The starting design was a 125-residue nanobody (VHH) modelled against an SCP2 domain-containing protein from Heyndrickxia, with its binding loops lying across a helix and a neighbouring strand of the target. Every structure and outcome described here was computed, and none was measured. Residues are numbered sequentially along each chain, not by an antibody scheme.

Target sequence: MDSFFERLIQELDNRKHLNALFPNRPIMIKFVCDKEEWGLYISKNSCSIMKKDIGESNLEIHASKPILCHLLNGHIRLSQLVKNNELTLYGSYRLSLLLESILWLSKDYQIA

Starting design: QVQLVESGGGLVQAGGSLRLSCAASGSTSGIYIMGWYRQAPGKQRELVAAISGNGYTNYADSVKGRFTISRGNAKNTVYLQMNSLSVEDTAVYYCAATDKIISPRNVREEDFAYWGQGTQVTVSS

This is the structural model for those sequences.
Amino acid sequence: MDSFFERLIQELDNRKHLNALFPNRPIMIKFVCDKEEWGLYISKNSCSIMKKDIGESNLEIHASKPILCHLLNGHIRLSQLVKNNELTLYGSYRLSLLLESILWLSKDYQIA
Amino acid sequence: QVQLVESGGGLVQAGGSLRLSCAASGSTSGIYIMGWYRQAPGKQRELVAAISGNGYTNYADSVKGRFTISRGNAKNTVYLQMNSLSVEDTAVYYCAATDKIISPRNVREEDFAYWGQGTQVTVSS
Repeated sequence: MDSFFERLIQELDNRKHLNALFPNRPIMIKFVCDKEEWGLYISKNSCSIMKKDIGESNLEIHASKPILCHLLNGHIRLSQLVKNNELTLYGSYRLSLLLESILWLSKDYQIA
Repeated sequence: QVQLVESGGGLVQAGGSLRLSCAASGSTSGIYIMGWYRQAPGKQRELVAAISGNGYTNYADSVKGRFTISRGNAKNTVYLQMNSLSVEDTAVYYCAATDKIISPRNVREEDFAYWGQGTQVTVSS
């Protein structure tokens, strides 16, 4: 999982034009797989992943490891995974649309 | 608990080179960014260089082309090769580390949870 998050963070840093999608107020999105948690912290100009002291989140995503990897690669839409009952969301619908846009626009077009 | 130990500091003439080392020990498996900060007398501490677990780097503009940050084979050691040193490079150099997964270009001083004691670098004219 760490390598998928590391790639996402660096890809978002490489594609600075996507910062236009980032909210002015910082948000936290929590990913949960088995007993492990990751917090995606999104602020106006950067993203980061926290593994400790994540705290409260605005959106929480539960799925199996293979499903989270497919999502983080940007090769399948978040809404499609929800529709297929492969992923569960808790929290802000608006943030789920934002996350879907960020992940879809950050994928590697040559590998998709 | 992580401990960082710097080595390789000292006195060098202007135009010379030094190589700093920083070894991390303890619960190091979570460390993602390691980096070097420096503080000259009477100045604020500033980032010199940072390197991520997947090899991406960031350098302060004042050291680009002269300094190179790298990681050792075990990934628990970071090096700073400093070439073409000048008196403005005189400072205490601190190793720092964080487990936050963030681009080295966006990491901030407050993101670093672990700090070394510092090693003095003195460049004489």

CDR3 supplied most of the interface. Binder I101 packed against target E6 and I9 on the helix and I49 on the strand, sharing a backbone hydrogen bond with I49. Binder K100 and I102 rested on target S48, and binder D99 formed a salt bridge with target K52. Binder S103, R105 and N106 all hydrogen-bonded to target D13. From CDR1 and CDR2, binder Y32 and Y56 met target E6 and Q10, respectively.

A script chose the edits to the binder, and each candidate was compared with the parent, the best design up to that point.

## Candidate 1: N54Y+R105E

In CDR2, N54 had only grazed target E6, whereas R105 in CDR3 had held target D13 by a salt bridge and a hydrogen bond to its backbone. The candidate greatly underperformed in silico and was dropped. No reliable pose emerged. Glutamate at 105 would probably repel D13, although the new tyrosine may also have contributed.

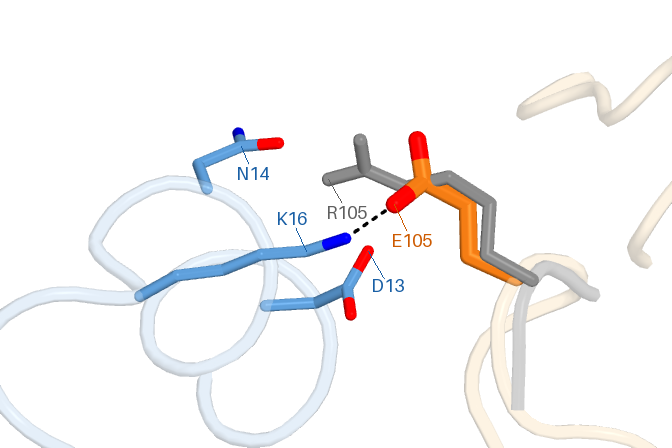
Binder edit R105E is shown with the old side chain in gray, the new one in orange and target D13, N14 and K16 in blue. Dashes in these pictures mark polar contacts in a single prediction; a bond that most other predictions lack is treated as absent in the text.

## Candidate 2: N54L+D99Y

These edits replaced N54, at the edge of target E6, and D99, the CDR3 partner of target K52. The modelled interaction became stronger, and both edits were carried forward. Binder L54 packed against target E6 and R7, while Y99 found no consistent contact. Leucine may suit the aliphatic stems of those charged residues, but neither edit was tested alone. The salt bridge appeared dispensable.

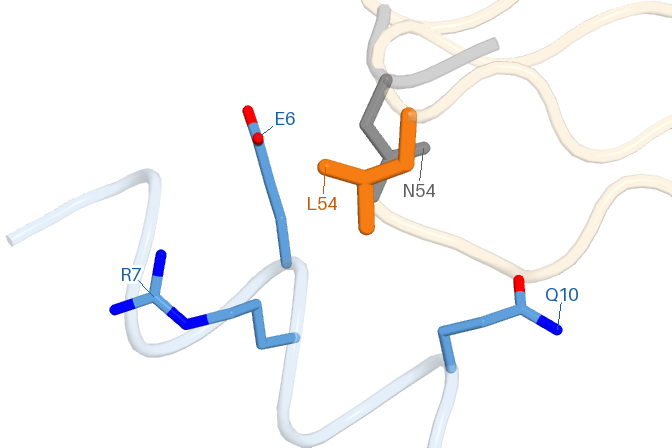
Binder edit N54L is shown beside target E6, R7 and Q10.

## Candidate 3: K100I

K100, in CDR3, had rested on target S48. With isoleucine there, the candidate outperformed the parent in silico and replaced it. I100 only brushed target S48 and I49, although binder R105 gained packing against target D13. The local contacts do not explain the gain; a β-branched residue may favor the extended backbone that pairs with the target strand.

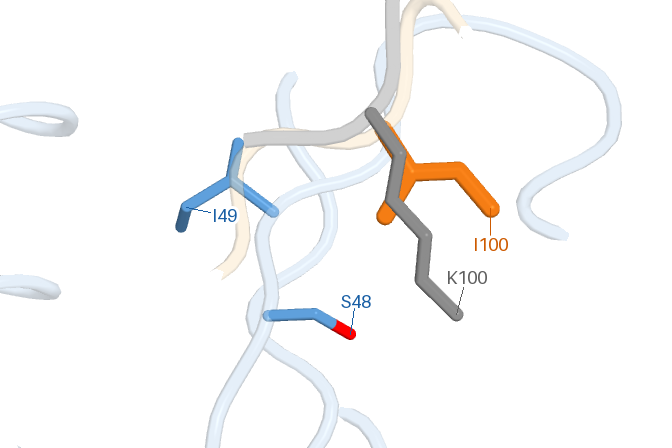
Binder edit K100I is shown with target S48 and I49.

## Candidate 4: Y32D+L54I

Both replaced residues, Y32 in CDR1 and L54 in CDR2, had packed against target E6. The modelled interaction weakened, so the parent stayed. I54 kept that packing and added a backbone hydrogen bond, but D32 brought a negative charge close to E6. Binder R105 and N106 also lost some contact with target D13 and S46, respectively. Charge repulsion was a plausible cause, though it was not isolated.

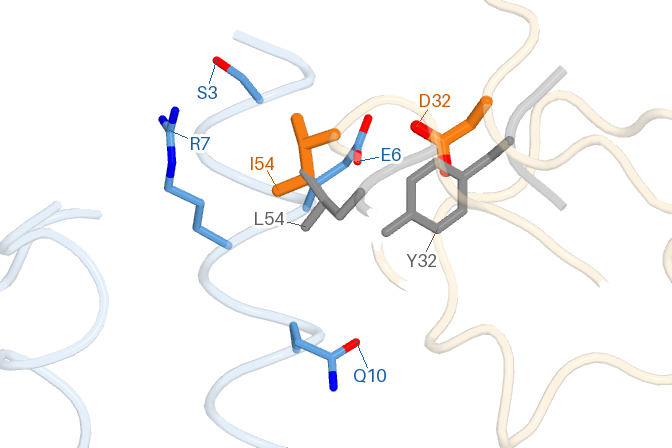
Binder edits Y32D+L54I are shown with target S3, E6, R7 and Q10.

## Candidate 5: Y56S+I102M

Y56 in CDR2 had lain against target Q10, and I102 in CDR3 against target S48. This pair underperformed in silico and was not kept. S56 hydrogen-bonded to Q10 in place of packing, M102 still met S48, and binder N106 lost its hydrogen bond to target D13. The new polar contact may have been a poor exchange for the ring, but either edit could have been responsible.

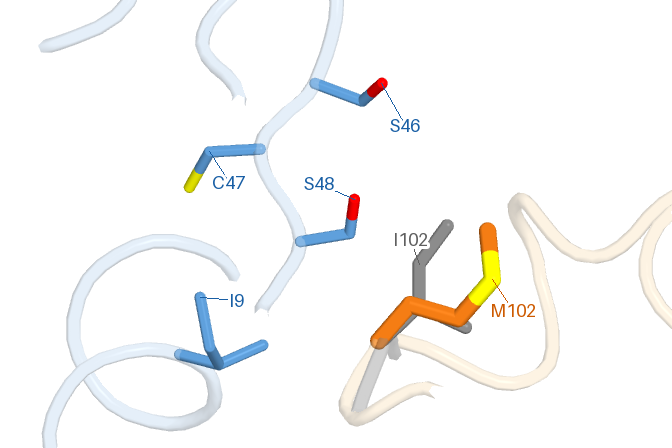
Binder edit I102M is shown among target I9, S46, C47 and S48.

## Candidate 6: Y56L

Here only Y56, the tyrosine on target Q10, was changed. The modelled interaction was weaker, and tyrosine was retained. Leucine still packed against Q10, so the contacts offer no clear explanation. A flat aromatic ring may cover the glutamine better than a branched aliphatic group does.

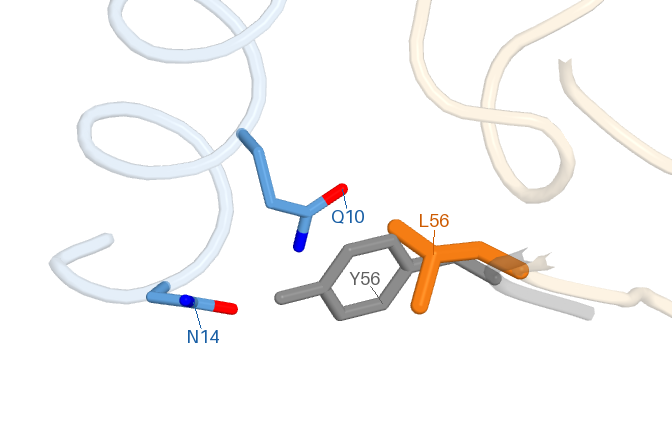
Binder edit Y56L is shown beside target Q10 and N14.

## Candidate 7: L54Y+I101V

L54 had touched target E6, while I101 in CDR3 had sat among target F5, E6, I9 and I49. The candidate underperformed by a wide margin in silico and was discarded. It could not be placed confidently on the target. Valine might underfill the space between helix and strand, or tyrosine might crowd the helix; Y54 was also present in candidate 1.

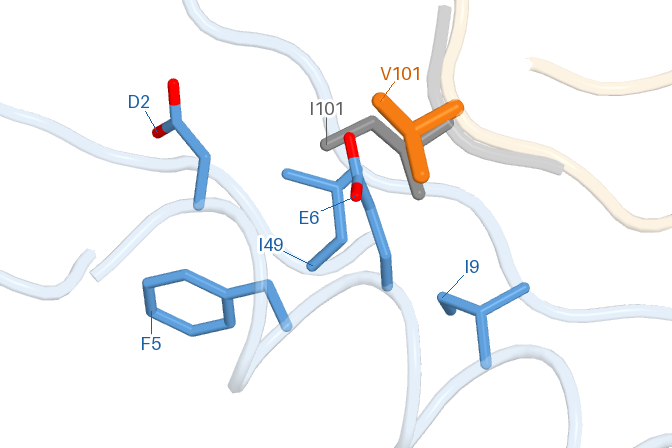
Binder edit I101V is shown with target D2, F5, E6, I9 and I49.

## Candidate 8: Y56W+S103P

Y56 had packed against target Q10, and S103 in CDR3 had both touched and hydrogen-bonded to target D13. The modelled interaction became much weaker, leaving the parent in place. There was no dependable pose to inspect. Proline lacks the serine hydroxyl and constrains the backbone, either of which could disturb the contact with D13, though a cost from tryptophan was also possible.

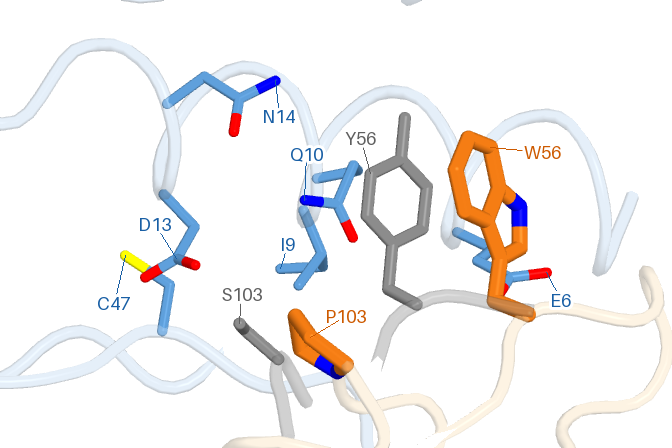
Binder edits Y56W+S103P are shown with target E6, I9, Q10, D13, N14 and C47.

## Candidate 9: G30T+S103L

G30 in CDR1 had made marginal contact with target K51, and S103 had bonded to target D13. In silico, the candidate greatly underperformed and was set aside. Its placement was uncertain. Leucine is bulkier than serine and offers no side-chain hydrogen bond, which probably mattered beside D13, but losing the flexible glycine could also have hurt.

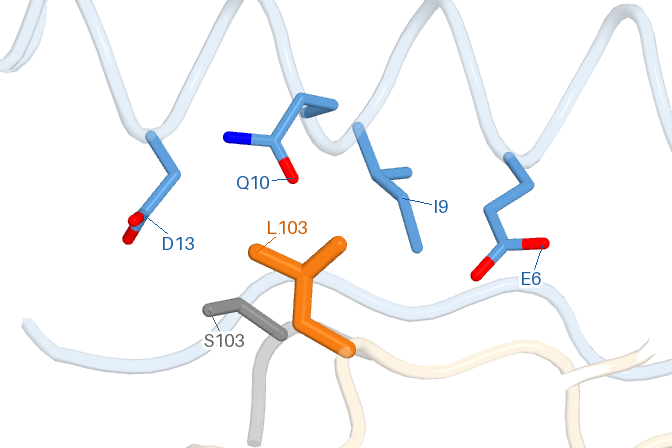
Binder edit S103L is shown near target E6, I9, Q10 and D13.

## Candidate 10: Y32H+I100K

Histidine replaced Y32 on target E6, and lysine returned in place of I100, which had skimmed target S48 and I49. A much weaker modelled interaction resulted, and neither edit was kept. H32 scarcely reached E6, K100 again rested on S48, and binder R105 lost its packing against target D13. New hydrogen bonds from binder S52 and L54 to E6 did not compensate. The result agreed with the preference for isoleucine in candidate 3, with histidine perhaps adding to the loss.

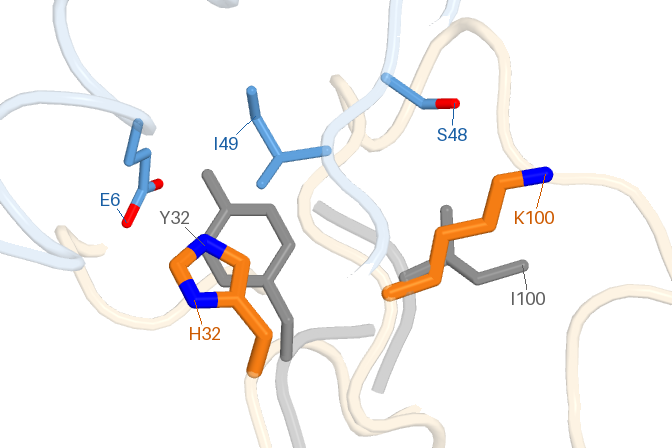
Binder edits Y32H+I100K are shown with target E6, S48 and I49.

## Candidate 11: S103T

This edit added a methyl group to S103, a hydrogen-bond partner of target D13. The candidate underperformed severely in silico, so serine stayed. T103 packed against target I9, Q10 and D13 but no longer made the hydrogen bond. Binder I101 lost contact with I9 and binder R105 lost packing against D13, although binder Y32 and S52 gained bonds to target E6. The site seemed too tight for a branched residue to position its hydroxyl.

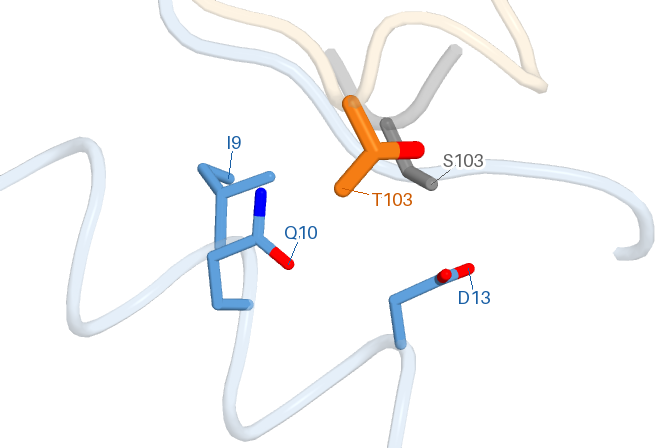
Binder edit S103T is shown against target I9, Q10 and D13.

## Candidate 12: Y56W+S103G

The ring of Y56, on target Q10, was enlarged, and the side chain of S103, on target D13, was removed. The modelled interaction weakened sharply, and the parent stood. No trustworthy pose was obtained. Since glycine cannot crowd the site, loss of the serine hydrogen bond was a likelier common thread at 103 than size alone, although tryptophan again confounded the comparison.

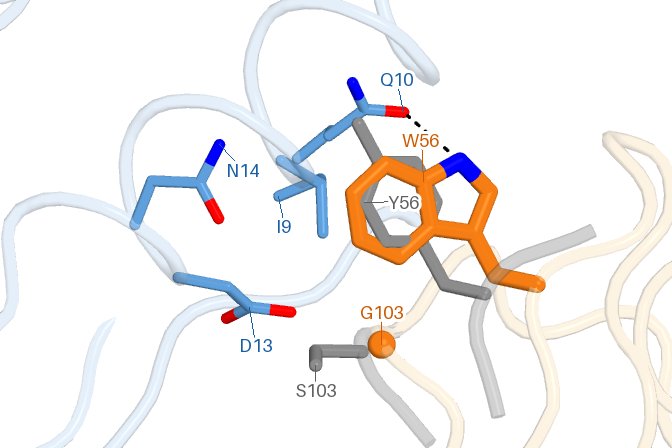
Binder edits Y56W+S103G are shown with target I9, Q10, D13 and N14.

## Candidate 13: Y56R+R105P

Y56 had covered target Q10. R105 had formed its salt bridge and hydrogen bond with target D13 while lying against the like-charged target K16. The candidate heavily underperformed in silico and was rejected. The prediction settled on no clear pose. Proline would remove the salt bridge and might distort CDR3, while arginine at 56 would give up the aromatic surface.

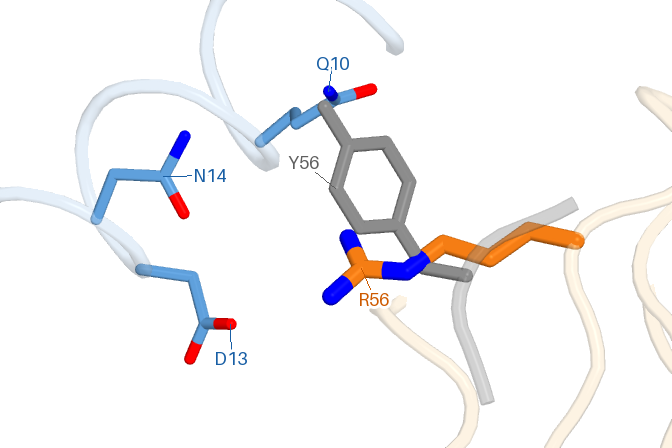
Binder edit Y56R is shown beside target Q10, D13 and N14.

## Candidate 14: I101F

I101 had fitted among target F5, E6, I9 and I49, its backbone bonded to that of I49. Phenylalanine made the modelled interaction far weaker and was not adopted. This edit alone was enough to leave the pose unresolved, which suggested that the groove between helix and strand could not accommodate a large, rigid ring.

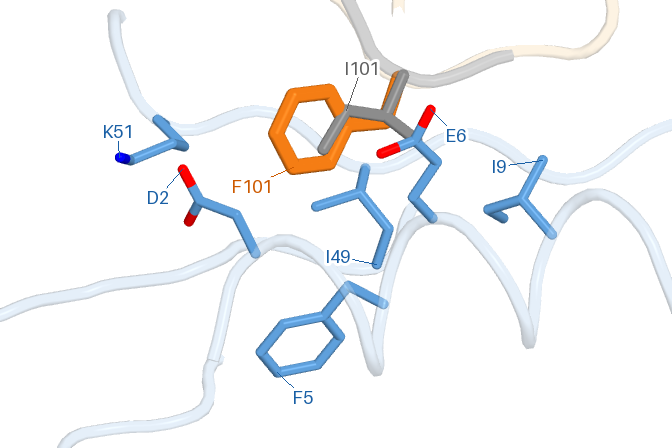
Binder edit I101F is shown among target D2, F5, E6, I9, I49 and K51.

## Candidate 15: Y32H+N106H

Y32 had leaned on target E6, while N106 in CDR3 had bonded to target D13 and touched target S46. The candidate underperformed in silico, and the parent was unchanged. H106 preserved both contacts, whereas H32 shifted to target D2. Binder I101 lost target I9, and binder R105 lost packing against D13. A small shift of the whole interface may explain the decline, but it could not be assigned to either edit.

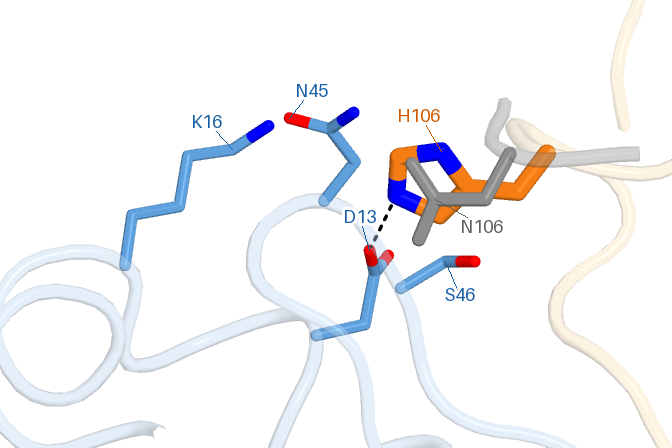
Binder edit N106H is shown with target D13, K16, N45 and S46.

## Candidate 16: L54K+I101M

L54 had packed against target E6, and I101 had occupied the groove between helix and strand. The modelled interaction was much weaker, and both edits were dropped. K54 still touched E6 but formed no salt bridge. M101 kept its packing and backbone bond with target I49 and reached target D2, yet lost target F5, E6 and I9. Flexible, unbranched methionine probably filled the groove less well, though lysine may have shared the cost.

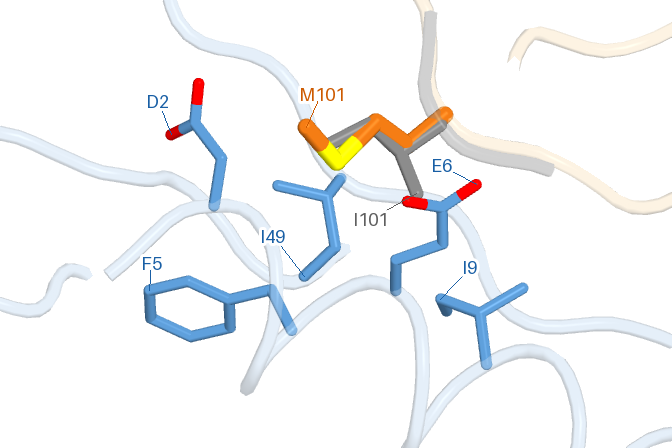
Binder edit I101M is shown with target D2, F5, E6, I9 and I49.

## Candidate 17: Y32N+G53T

Y32 had rested on target E6, and G53 in CDR2 had made no consistent target contact. The candidate outperformed the parent in silico and took its place. N32 and T53 each touched E6 only lightly, but binder S52 and the backbone of binder L54 now hydrogen-bonded to it. Binder I101 gained target D2, while binder R105 lost packing against target D13. The edits may have settled CDR2 around E6. However, the same new contacts appeared in candidates 10 and 15, so they cannot alone explain the gain.

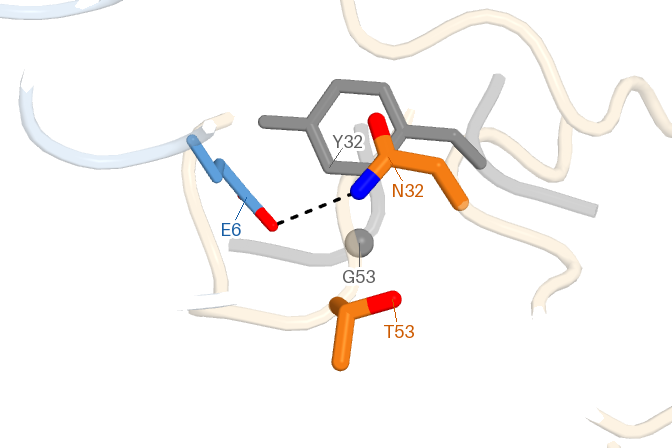
Binder edits Y32N+G53T are shown beside target E6.

## Candidate 18: Y56W+I100L

Y56 had packed against target Q10, and I100 had lightly touched target S48 and I49. The modelled interaction weakened, and the parent was retained. W56 stayed on Q10, and L100 packed against S48 and target M50, so added contact brought no net benefit. Lost β-branching at 100 or excess bulk at 56 might account for this. That W56 allowed a pose here, albeit on a different parent, pointed toward the S103 edits as the larger problem in candidates 8 and 12.

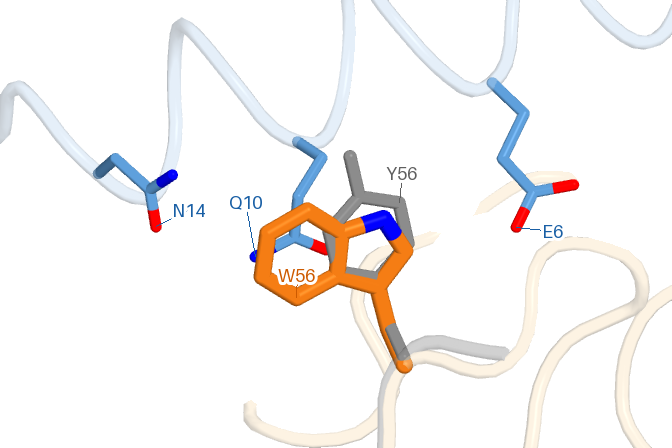
Binder edit Y56W is shown near target E6, Q10 and N14.

## The resulting design

Candidate 17 was the best design overall, carrying Y32N+G53T+N54L+D99Y+K100I. It far outperformed the starting design in silico, although its interface was predicted with only moderate confidence.

Final design: QVQLVESGGGLVQAGGSLRLSCAASGSTSGINIMGWYRQAPGKQRELVAAISTLGYTNYADSVKGRFTISRGNAKNTVYLQMNSLSVEDTAVYYCAATYIIISPRNVREEDFAYWGQGTQVTVSS

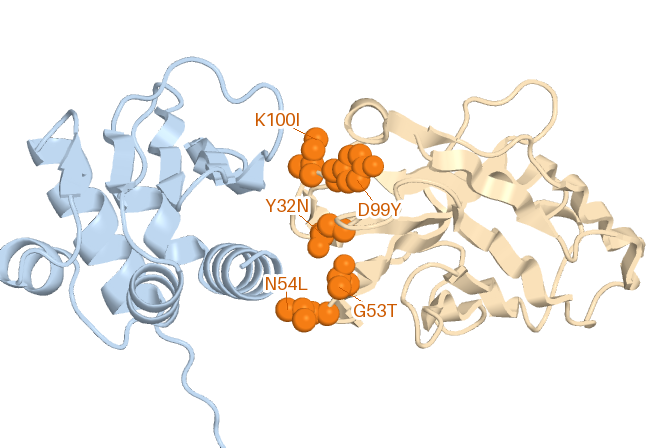
The final complex is shown with the target in pale blue, the binder in pale orange and the side chains that differ from the start as orange spheres.

The predictions favored keeping two CDR3 anchors. One was isoleucine at binder 101, packed among target D2, F5, E6, I9 and I49 and paired with the I49 backbone. The other was the polar cluster of binder S103, R105 and N106 around target D13; in the final model, S103 also bonded to target Q10 and R105 to target N14. Single edits supported isoleucine at 101 and a small, unbranched hydrogen-bond donor at 103, whereas the case for a positive charge at 105 and asparagine at 106 rested on contacts and paired edits.

Around these anchors, the predictions favored tyrosine at binder 56 against target Q10 and isoleucine at binder 100. They also favored, as pairs, binder L54 with Y99, which finally packed against target E6 and R7 and against target K52, respectively, and the small neutral N32 with T53 near target E6. They argued against acidic side chains facing target E6 or D13, against replacing the tyrosine at 56, and most strongly against changing the size or shape of binder residues 101 and 103.